User: What does the starting design look like, and how does it sit on its target, a DUF1493 family protein from Bradyrhizobium?

Target: MADIDDAELLESLLSFVQTETLTRRQIILATDIARDLGVDGDDAHEFICRFADQFKVDMSEFDFDMYFGGEGFDLVGLIKSLVVGRSTKAPMTVELLFRAAKQGRWPRHSVA

Starting binder: SNVDLEAVYEAIDRFEDYVEANYGELSDERVKAAAAQFTDEFMAEVLARYGASPAELEDPNSELYRLRRRLYYAMRRAARRILRRYA

Reply: It is a helical minibinder that docks through its first and fourth helices. Its Val8, Arg70, Leu71 and Ala74 surround the target's Leu22, while its Tyr9 and Asp13 meet the target's Arg24. Binder Arg69, Arg70 and Arg77 form salt bridges with target Glu46, Glu20 and Asp43, respectively. All structures and effects on binding here are computed, not measured, and reflect how a structure prediction model judges the interface.

User: Taking this as the reference, is Tyr73→Trp + Arg77→Val + Ala87→Met an upgrade?

Reply: No, a large predicted downgrade. In the reference, Tyr73 rests against the target's Asp42 and Asp43, Arg77 pairs with Asp43 and hydrogen-bonds to the target's Thr21 backbone, and Ala87 has no lasting contact. Valine can make neither polar link, but the variant cannot be placed reliably, so the cause is uncertain.

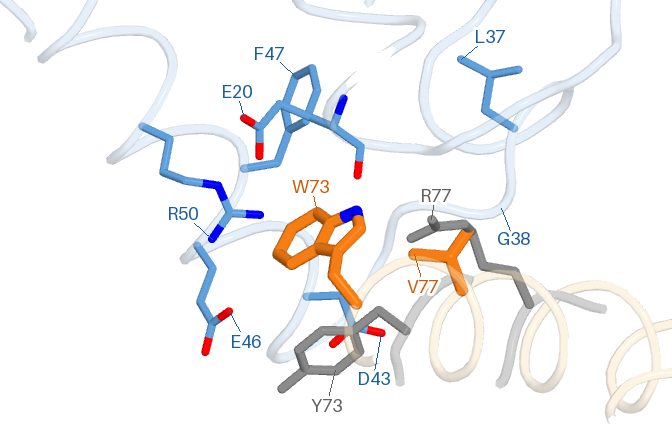
Arg77→Val and Tyr73→Trp near target Glu20, Asp43 and Glu46, with old side chains gray, new ones orange and target residues blue. In every panel, a dashed line is a polar contact in that particular model; the text follows the consensus of the predictions, so the two can differ.

User: Is the Tyr9→Leu + Glu16→Asp variant a poorer binder than the reference?

Reply: Yes, it is predicted to be far poorer, with no dependable docking. Tyr9 hydrogen-bonds to the target's Thr23 backbone and leans on Arg24. Leucine lacks both ring and hydroxyl, making it a likelier cause than the change at Glu16, which has no regular partner on the target.

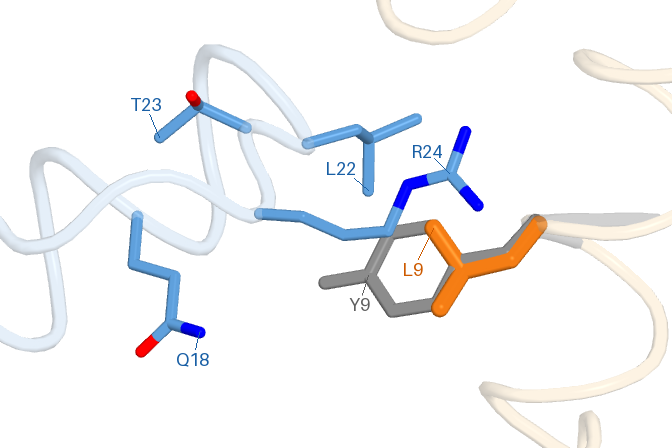
Tyr9→Leu, overlaid on the reference pose, near target Leu22, Thr23 and Arg24.

User: Does Tyr73→Leu + Arg84→Phe strengthen or weaken the complex?

Reply: It weakens the modelled complex greatly. Leu73 still touches the target's Asp43 but loses Asp42, and position 84 stays off the target either way. A broad ring with a polar tip may suit this acidic surface better than leucine, though neither mutation is tested alone.

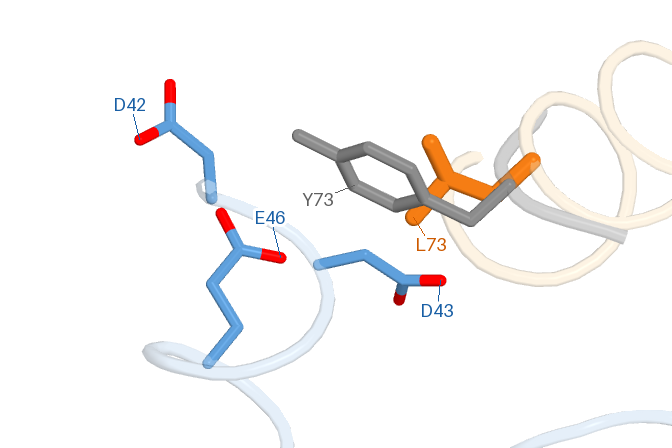
Tyr73→Leu beside target Asp42, Asp43 and Glu46.

User: Is Tyr9→Arg + Glu16→Lys + Arg66→Gln an upgrade?

Reply: No, a steep predicted downgrade, and its placement is unresolved. Gln66 would remove a positive charge near the target's Arg50, but Arg9 would put one beside the target's Arg24, and Lys16 adds another to the same binder helix. Repulsion is one possible explanation.

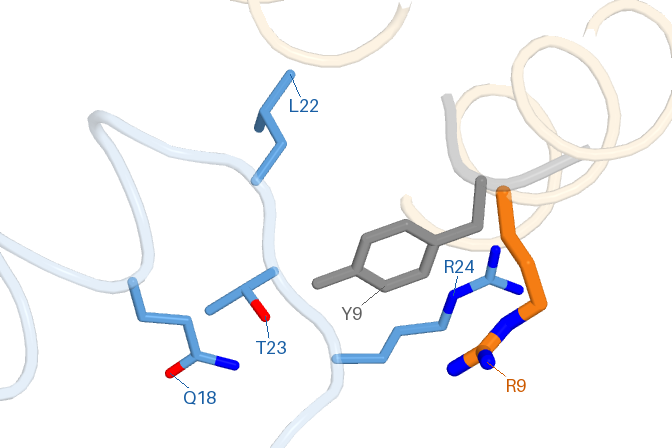
Tyr9→Arg, superimposed on the reference pose, near target Leu22, Thr23 and Arg24.

User: Does Arg70→Tyr + Arg76→Asp + Ala87→Ser make a poorer binder?

Reply: Yes, much poorer by prediction, with no clear binding mode. Of these residues, only Arg70 consistently touches the target, lying along Thr19 and Leu22 and pairing with Glu20. Tyrosine cannot keep that salt bridge, and Asp76 adds negative charge to a helix facing acidic residues.

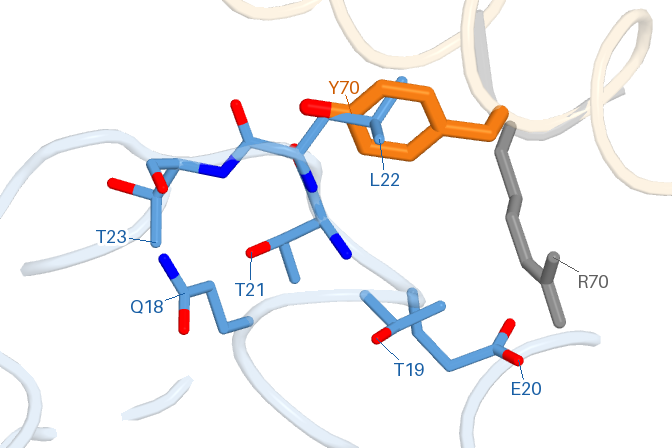
Arg70→Tyr, overlaid on the reference pose, near target Thr19, Glu20 and Leu22.

User: Does Asp13→Glu + Tyr65→Ala + Arg70→Met strengthen or weaken the complex?

Reply: It is predicted to weaken it sharply, leaving the docking uncertain. Glu13 retains the charge that pairs with the target's Arg24, though on a longer arm, and Tyr65 has no stable target contact to lose. Methionine mimics Arg70's long stem without its charge, so losing the bridge to Glu20 may matter.

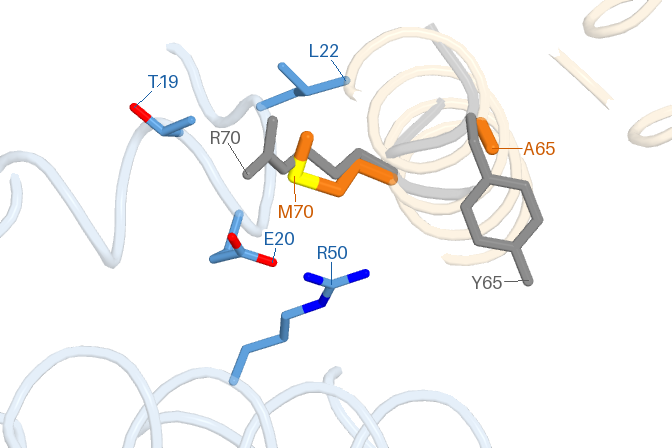
Arg70→Met and Tyr65→Ala, superimposed on the reference pose, with target Glu20, Leu22 and Arg50.

User: Is Tyr9→Trp + Gln37→Arg an upgrade?

Reply: Yes, a predicted upgrade, and it becomes the reference. Trp9 still leans on the target's Arg24, trading the Thr23 hydrogen bond for ones to the Leu22 backbone and, through main-chain atoms, to Arg24. Like tyrosine, it combines a ring with a hydrogen-bond donor. Position 37 stays clear of the target, so Trp9 is the likelier contributor, though it is not isolated. The binder's Arg80 also leaves its earlier partner, the target's Phe73.

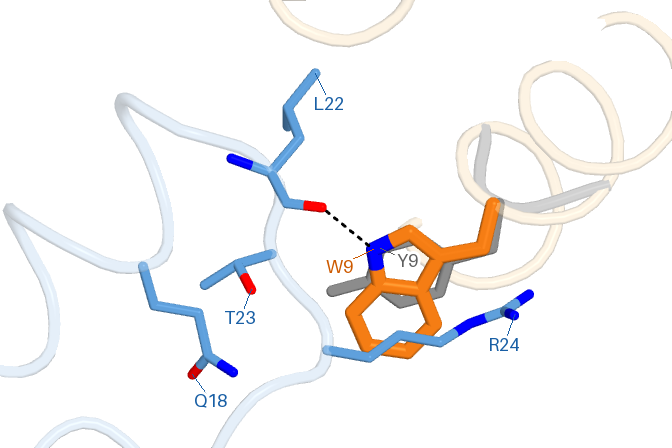
Tyr9→Trp beside target Leu22, Thr23 and Arg24.

User: Is the Arg70→Met + Tyr73→His + Arg76→Lys variant a poorer binder than this new reference?

Reply: Yes, far poorer in the prediction. Met70 still touches the target's Glu20 and Leu22 but loses the salt bridge and the Thr19 contact. His73 keeps tyrosine's neighbours, Lys76 gains a bridge to the target's Asp42, and the binder's Asp28 and Val31 reach the target's Phe73. These gains apparently do not compensate.

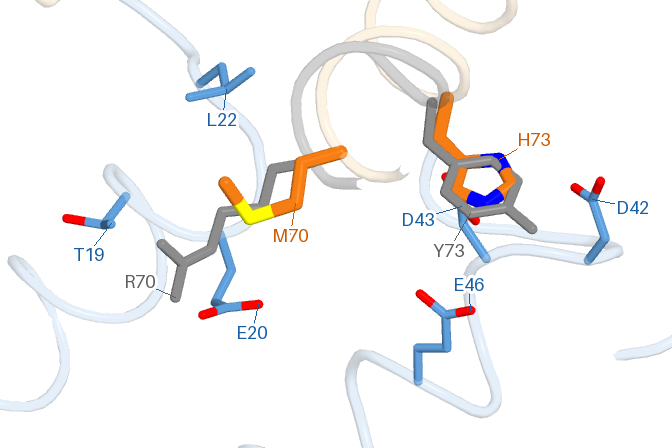
Arg70→Met and Tyr73→His with target Glu20, Leu22, Asp42 and Asp43.

User: Does Val8→Tyr + Trp9→Phe + Arg66→Ser strengthen or weaken the complex?

Reply: It weakens the predicted complex severely, and no reliable arrangement emerges. Tyrosine may crowd the spot where Val8 meets the target's Leu22, and Phe9 has no side-chain hydrogen-bond donor. Ser66 gives up Arg66's contact with the target's Arg50, along with their like-charge pairing.

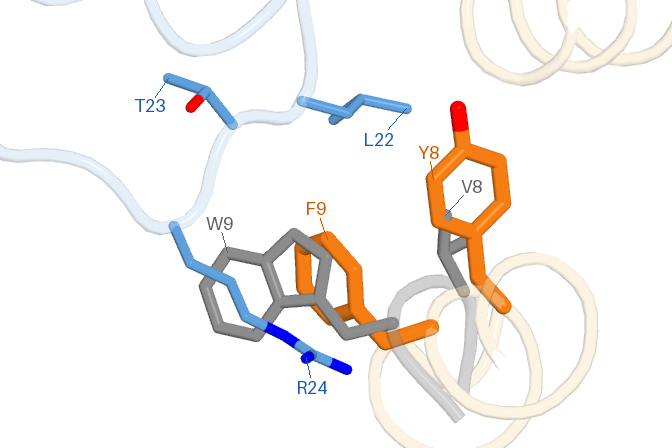
Trp9→Phe and Val8→Tyr near target Leu22, Thr23 and Arg24.

User: Is Val8→Phe + Trp9→Gln + Arg80→His an upgrade?

Reply: No, a major predicted downgrade, without a trustworthy pose. Position 8 again grows beside the target's Leu22, while Gln9 can donate hydrogen bonds but offers Arg24 no ring. Shorter, mostly neutral histidine would also struggle to keep the salt bridge Arg80 now makes with the target's Glu71.

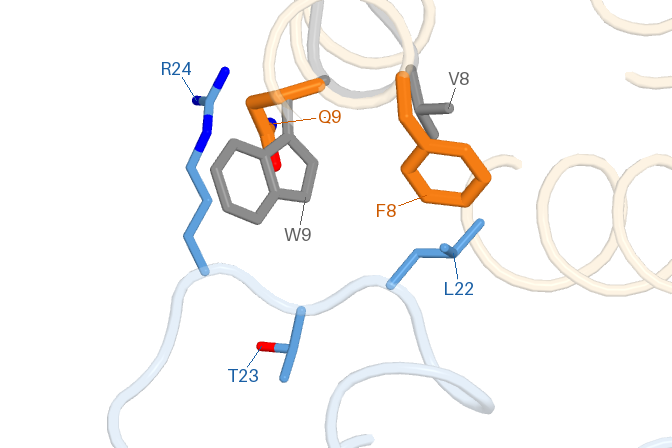
Val8→Phe and Trp9→Gln, overlaid on the reference pose, near target Leu22, Thr23 and Arg24.

User: Does Arg70→Glu + Leu71→Arg + Arg77→Met give a poorer binder?

Reply: Yes, it is expected to be much poorer, and its position is unsettled. Glu70 would face the target's like-charged Glu20, Arg71 puts a charge against hydrophobic Leu22, and Met77 cannot form the bridge to Asp43. Their separate effects are unknown.

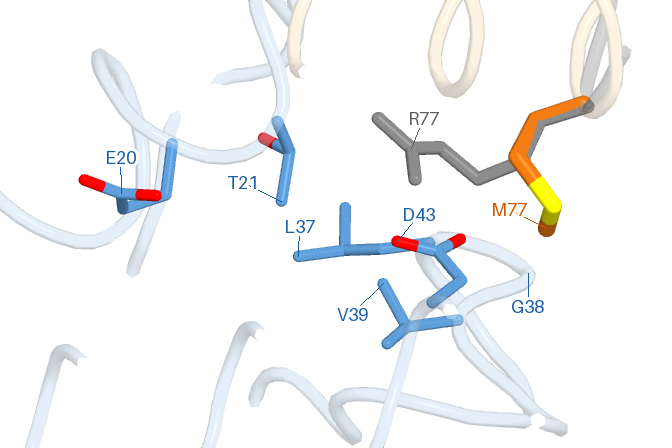
Arg77→Met, superimposed on the reference pose, near target Thr21, Val39 and Asp43.

User: Does Arg69→Tyr + Leu83→Phe strengthen or weaken the complex?

Reply: Neither, by prediction, so the reference stays. Tyr69 keeps contact with the target's Glu46 without the salt bridge, Phe83 just grazes the target's Leu78, and the binder's Asp28 reaches the target's Asp74. Either that bridge matters little in this pose or the new contacts offset its loss.

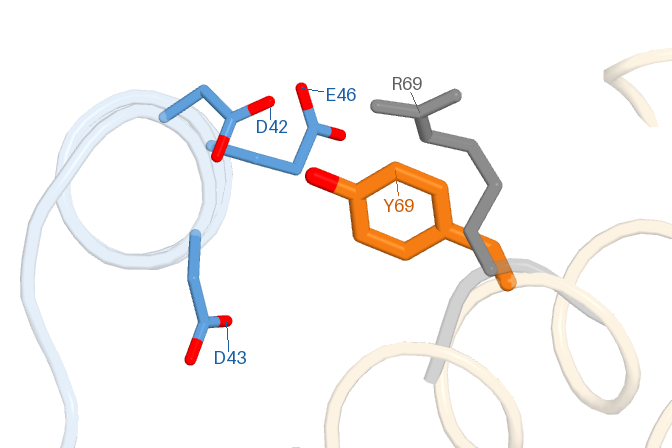
Arg69→Tyr beside target Asp42, Asp43 and Glu46.

User: Is Arg70→Tyr + Ala74→Phe + Arg77→Asn an upgrade?

Reply: No, a large predicted downgrade, with no convincing docking. It removes the charges that pair with the target's Glu20 and Asp43. It also puts a bulky ring where little Ala74 sits against the target's Leu22, which could hold the helix away.

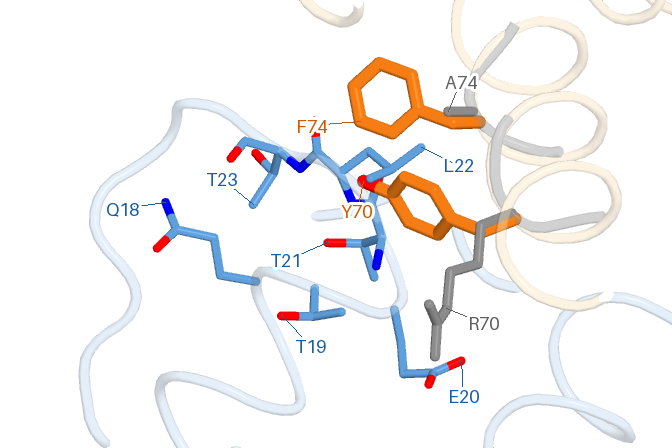
Arg70→Tyr and Ala74→Phe, overlaid on the reference pose, near target Glu20, Thr21 and Leu22.

User: Is the Trp9→Tyr + Arg77→Leu + Tyr86→His variant a poorer binder than the reference?

Reply: No, it is predicted to bind better and becomes the reference. The binder shifts on the target. Leu77 gives up arginine's hydrogen bond and salt bridge but nestles against the target's Thr21, Val39 and Asp43. The restored Tyr9 hydrogen-bonds to the target's Gln18 and touches Leu22 and Arg24, while His86 stays out of the interface.

The binder's Ile12 replaces Val8 against Leu22, Arg66 leaves the target's Arg50, Lys32 pairs with the target's Asp42, and Arg80 now bridges to Asp43. Leucine may suit the partly nonpolar Thr21 and Val39 patch while other arginines supply the charge, but no single mutation can take the credit.

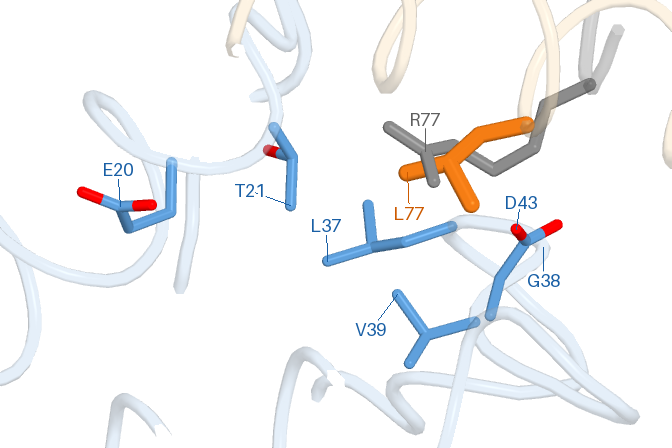
Arg77→Leu among target Thr21, Gly38, Val39 and Asp43.

User: Does Ile12→Ser + Tyr73→Val + Arg80→Glu strengthen or weaken the complex?

Reply: It weakens the computed complex drastically, leaving no well-defined pose. Serine offers the target's Leu22 little nonpolar surface. Valine is probably too short to replace Tyr73, which now spans the target's Thr21, Asp43 and Glu46 and hydrogen-bonds to the Asp43 backbone. Glu80 reverses the charge facing the target's Asp40 and Asp43.

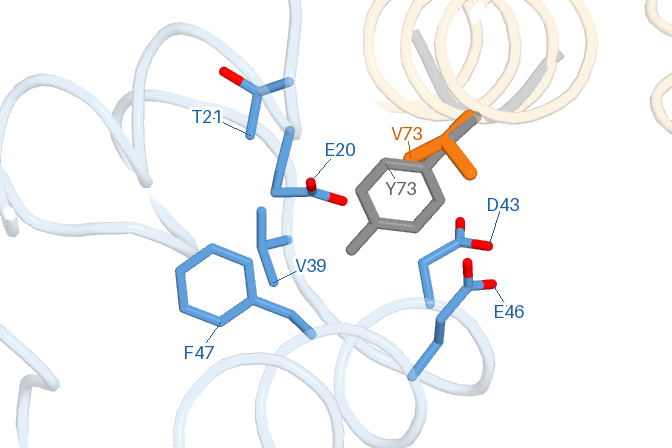
Tyr73→Val, superimposed on the reference pose, near target Thr21, Asp43 and Glu46.

User: Is Arg69→Tyr + Arg70→Tyr an upgrade?

Reply: No, a steep predicted downgrade, with the docking in doubt. Tyr69 was tolerated earlier, which points toward position 70. However, in the shifted pose Arg69 pairs with the target's Glu20 as well as Glu46, so together these mutations strip Glu20 of its positive partners.

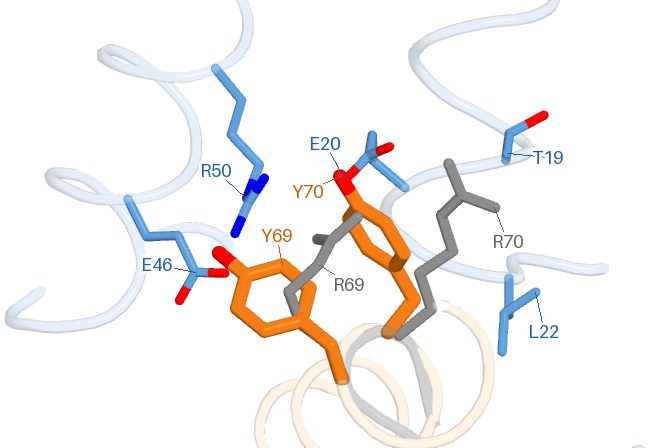
Arg70→Tyr and Arg69→Tyr, overlaid on the reference pose, near target Glu20, Glu46 and Arg50.

User: Does Tyr9→Phe + Arg80→Thr make a poorer binder?

Reply: Yes, a far poorer predicted binder that cannot be placed with confidence. Phenylalanine lacks the hydroxyl for the target's Gln18. Threonine cannot match Arg80's salt bridge to Asp43 or its reach to the backbone of the target's Gly38 and Asp40. Either loss could be responsible.

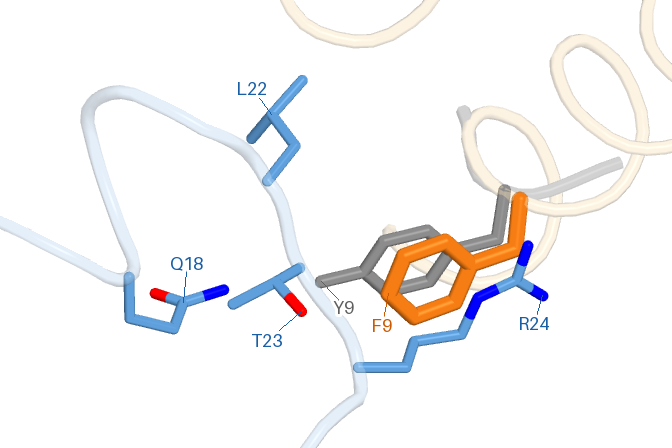
Tyr9→Phe, superimposed on the reference pose, near target Gln18, Leu22 and Arg24.

User: Which design comes out best overall?

Reply: The one carrying Gln37→Arg + Arg77→Leu + Tyr86→His, with position 9 back at tyrosine. It is predicted to bind far better than the start, through a confidently modelled interface.

Final binder: SNVDLEAVYEAIDRFEDYVEANYGELSDERVKAAAARFTDEFMAEVLARYGASPAELEDPNSELYRLRRRLYYAMRLAARRILRRHA

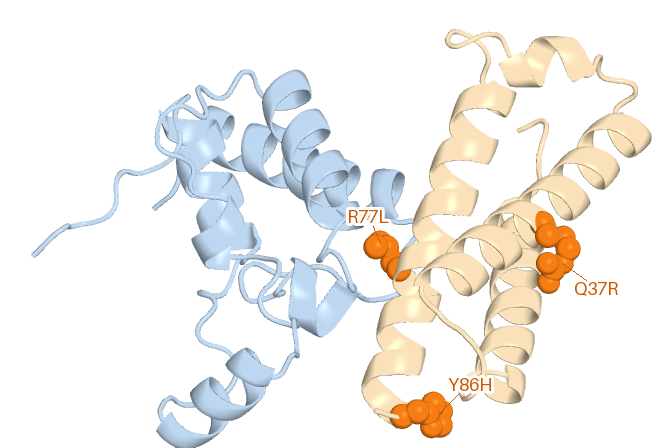
The whole final complex, with the target pale blue, the binder pale orange and side chains that differ from the start as orange spheres.

User: So what does this target want from a binder?

Reply: The predictions favor nonpolar contacts bordered by positive charge, though mutations always come in combination, so individual preferences are inferences. Around the target's Leu22 and Arg24, they favor a ring with a hydrogen-bond donor at binder position 9, hydrophobic Ile12, acidic Asp13 and small Ala74. Binder Tyr73 and Leu77 cover the neighbouring surface around Thr21 and Asp43.

The target's acidic residues take arginines: binder Arg69 and Arg70 at Glu20, Arg76 and Arg80 at Asp43, and Arg84 at Asp40. Every design replacing Arg70, Tyr73 or Arg80 fares far worse. The predictions also argue against acidic side chains on this face of the fourth helix, bulky rings at positions 8 and 74, and a residue at position 9 lacking either ring or donor.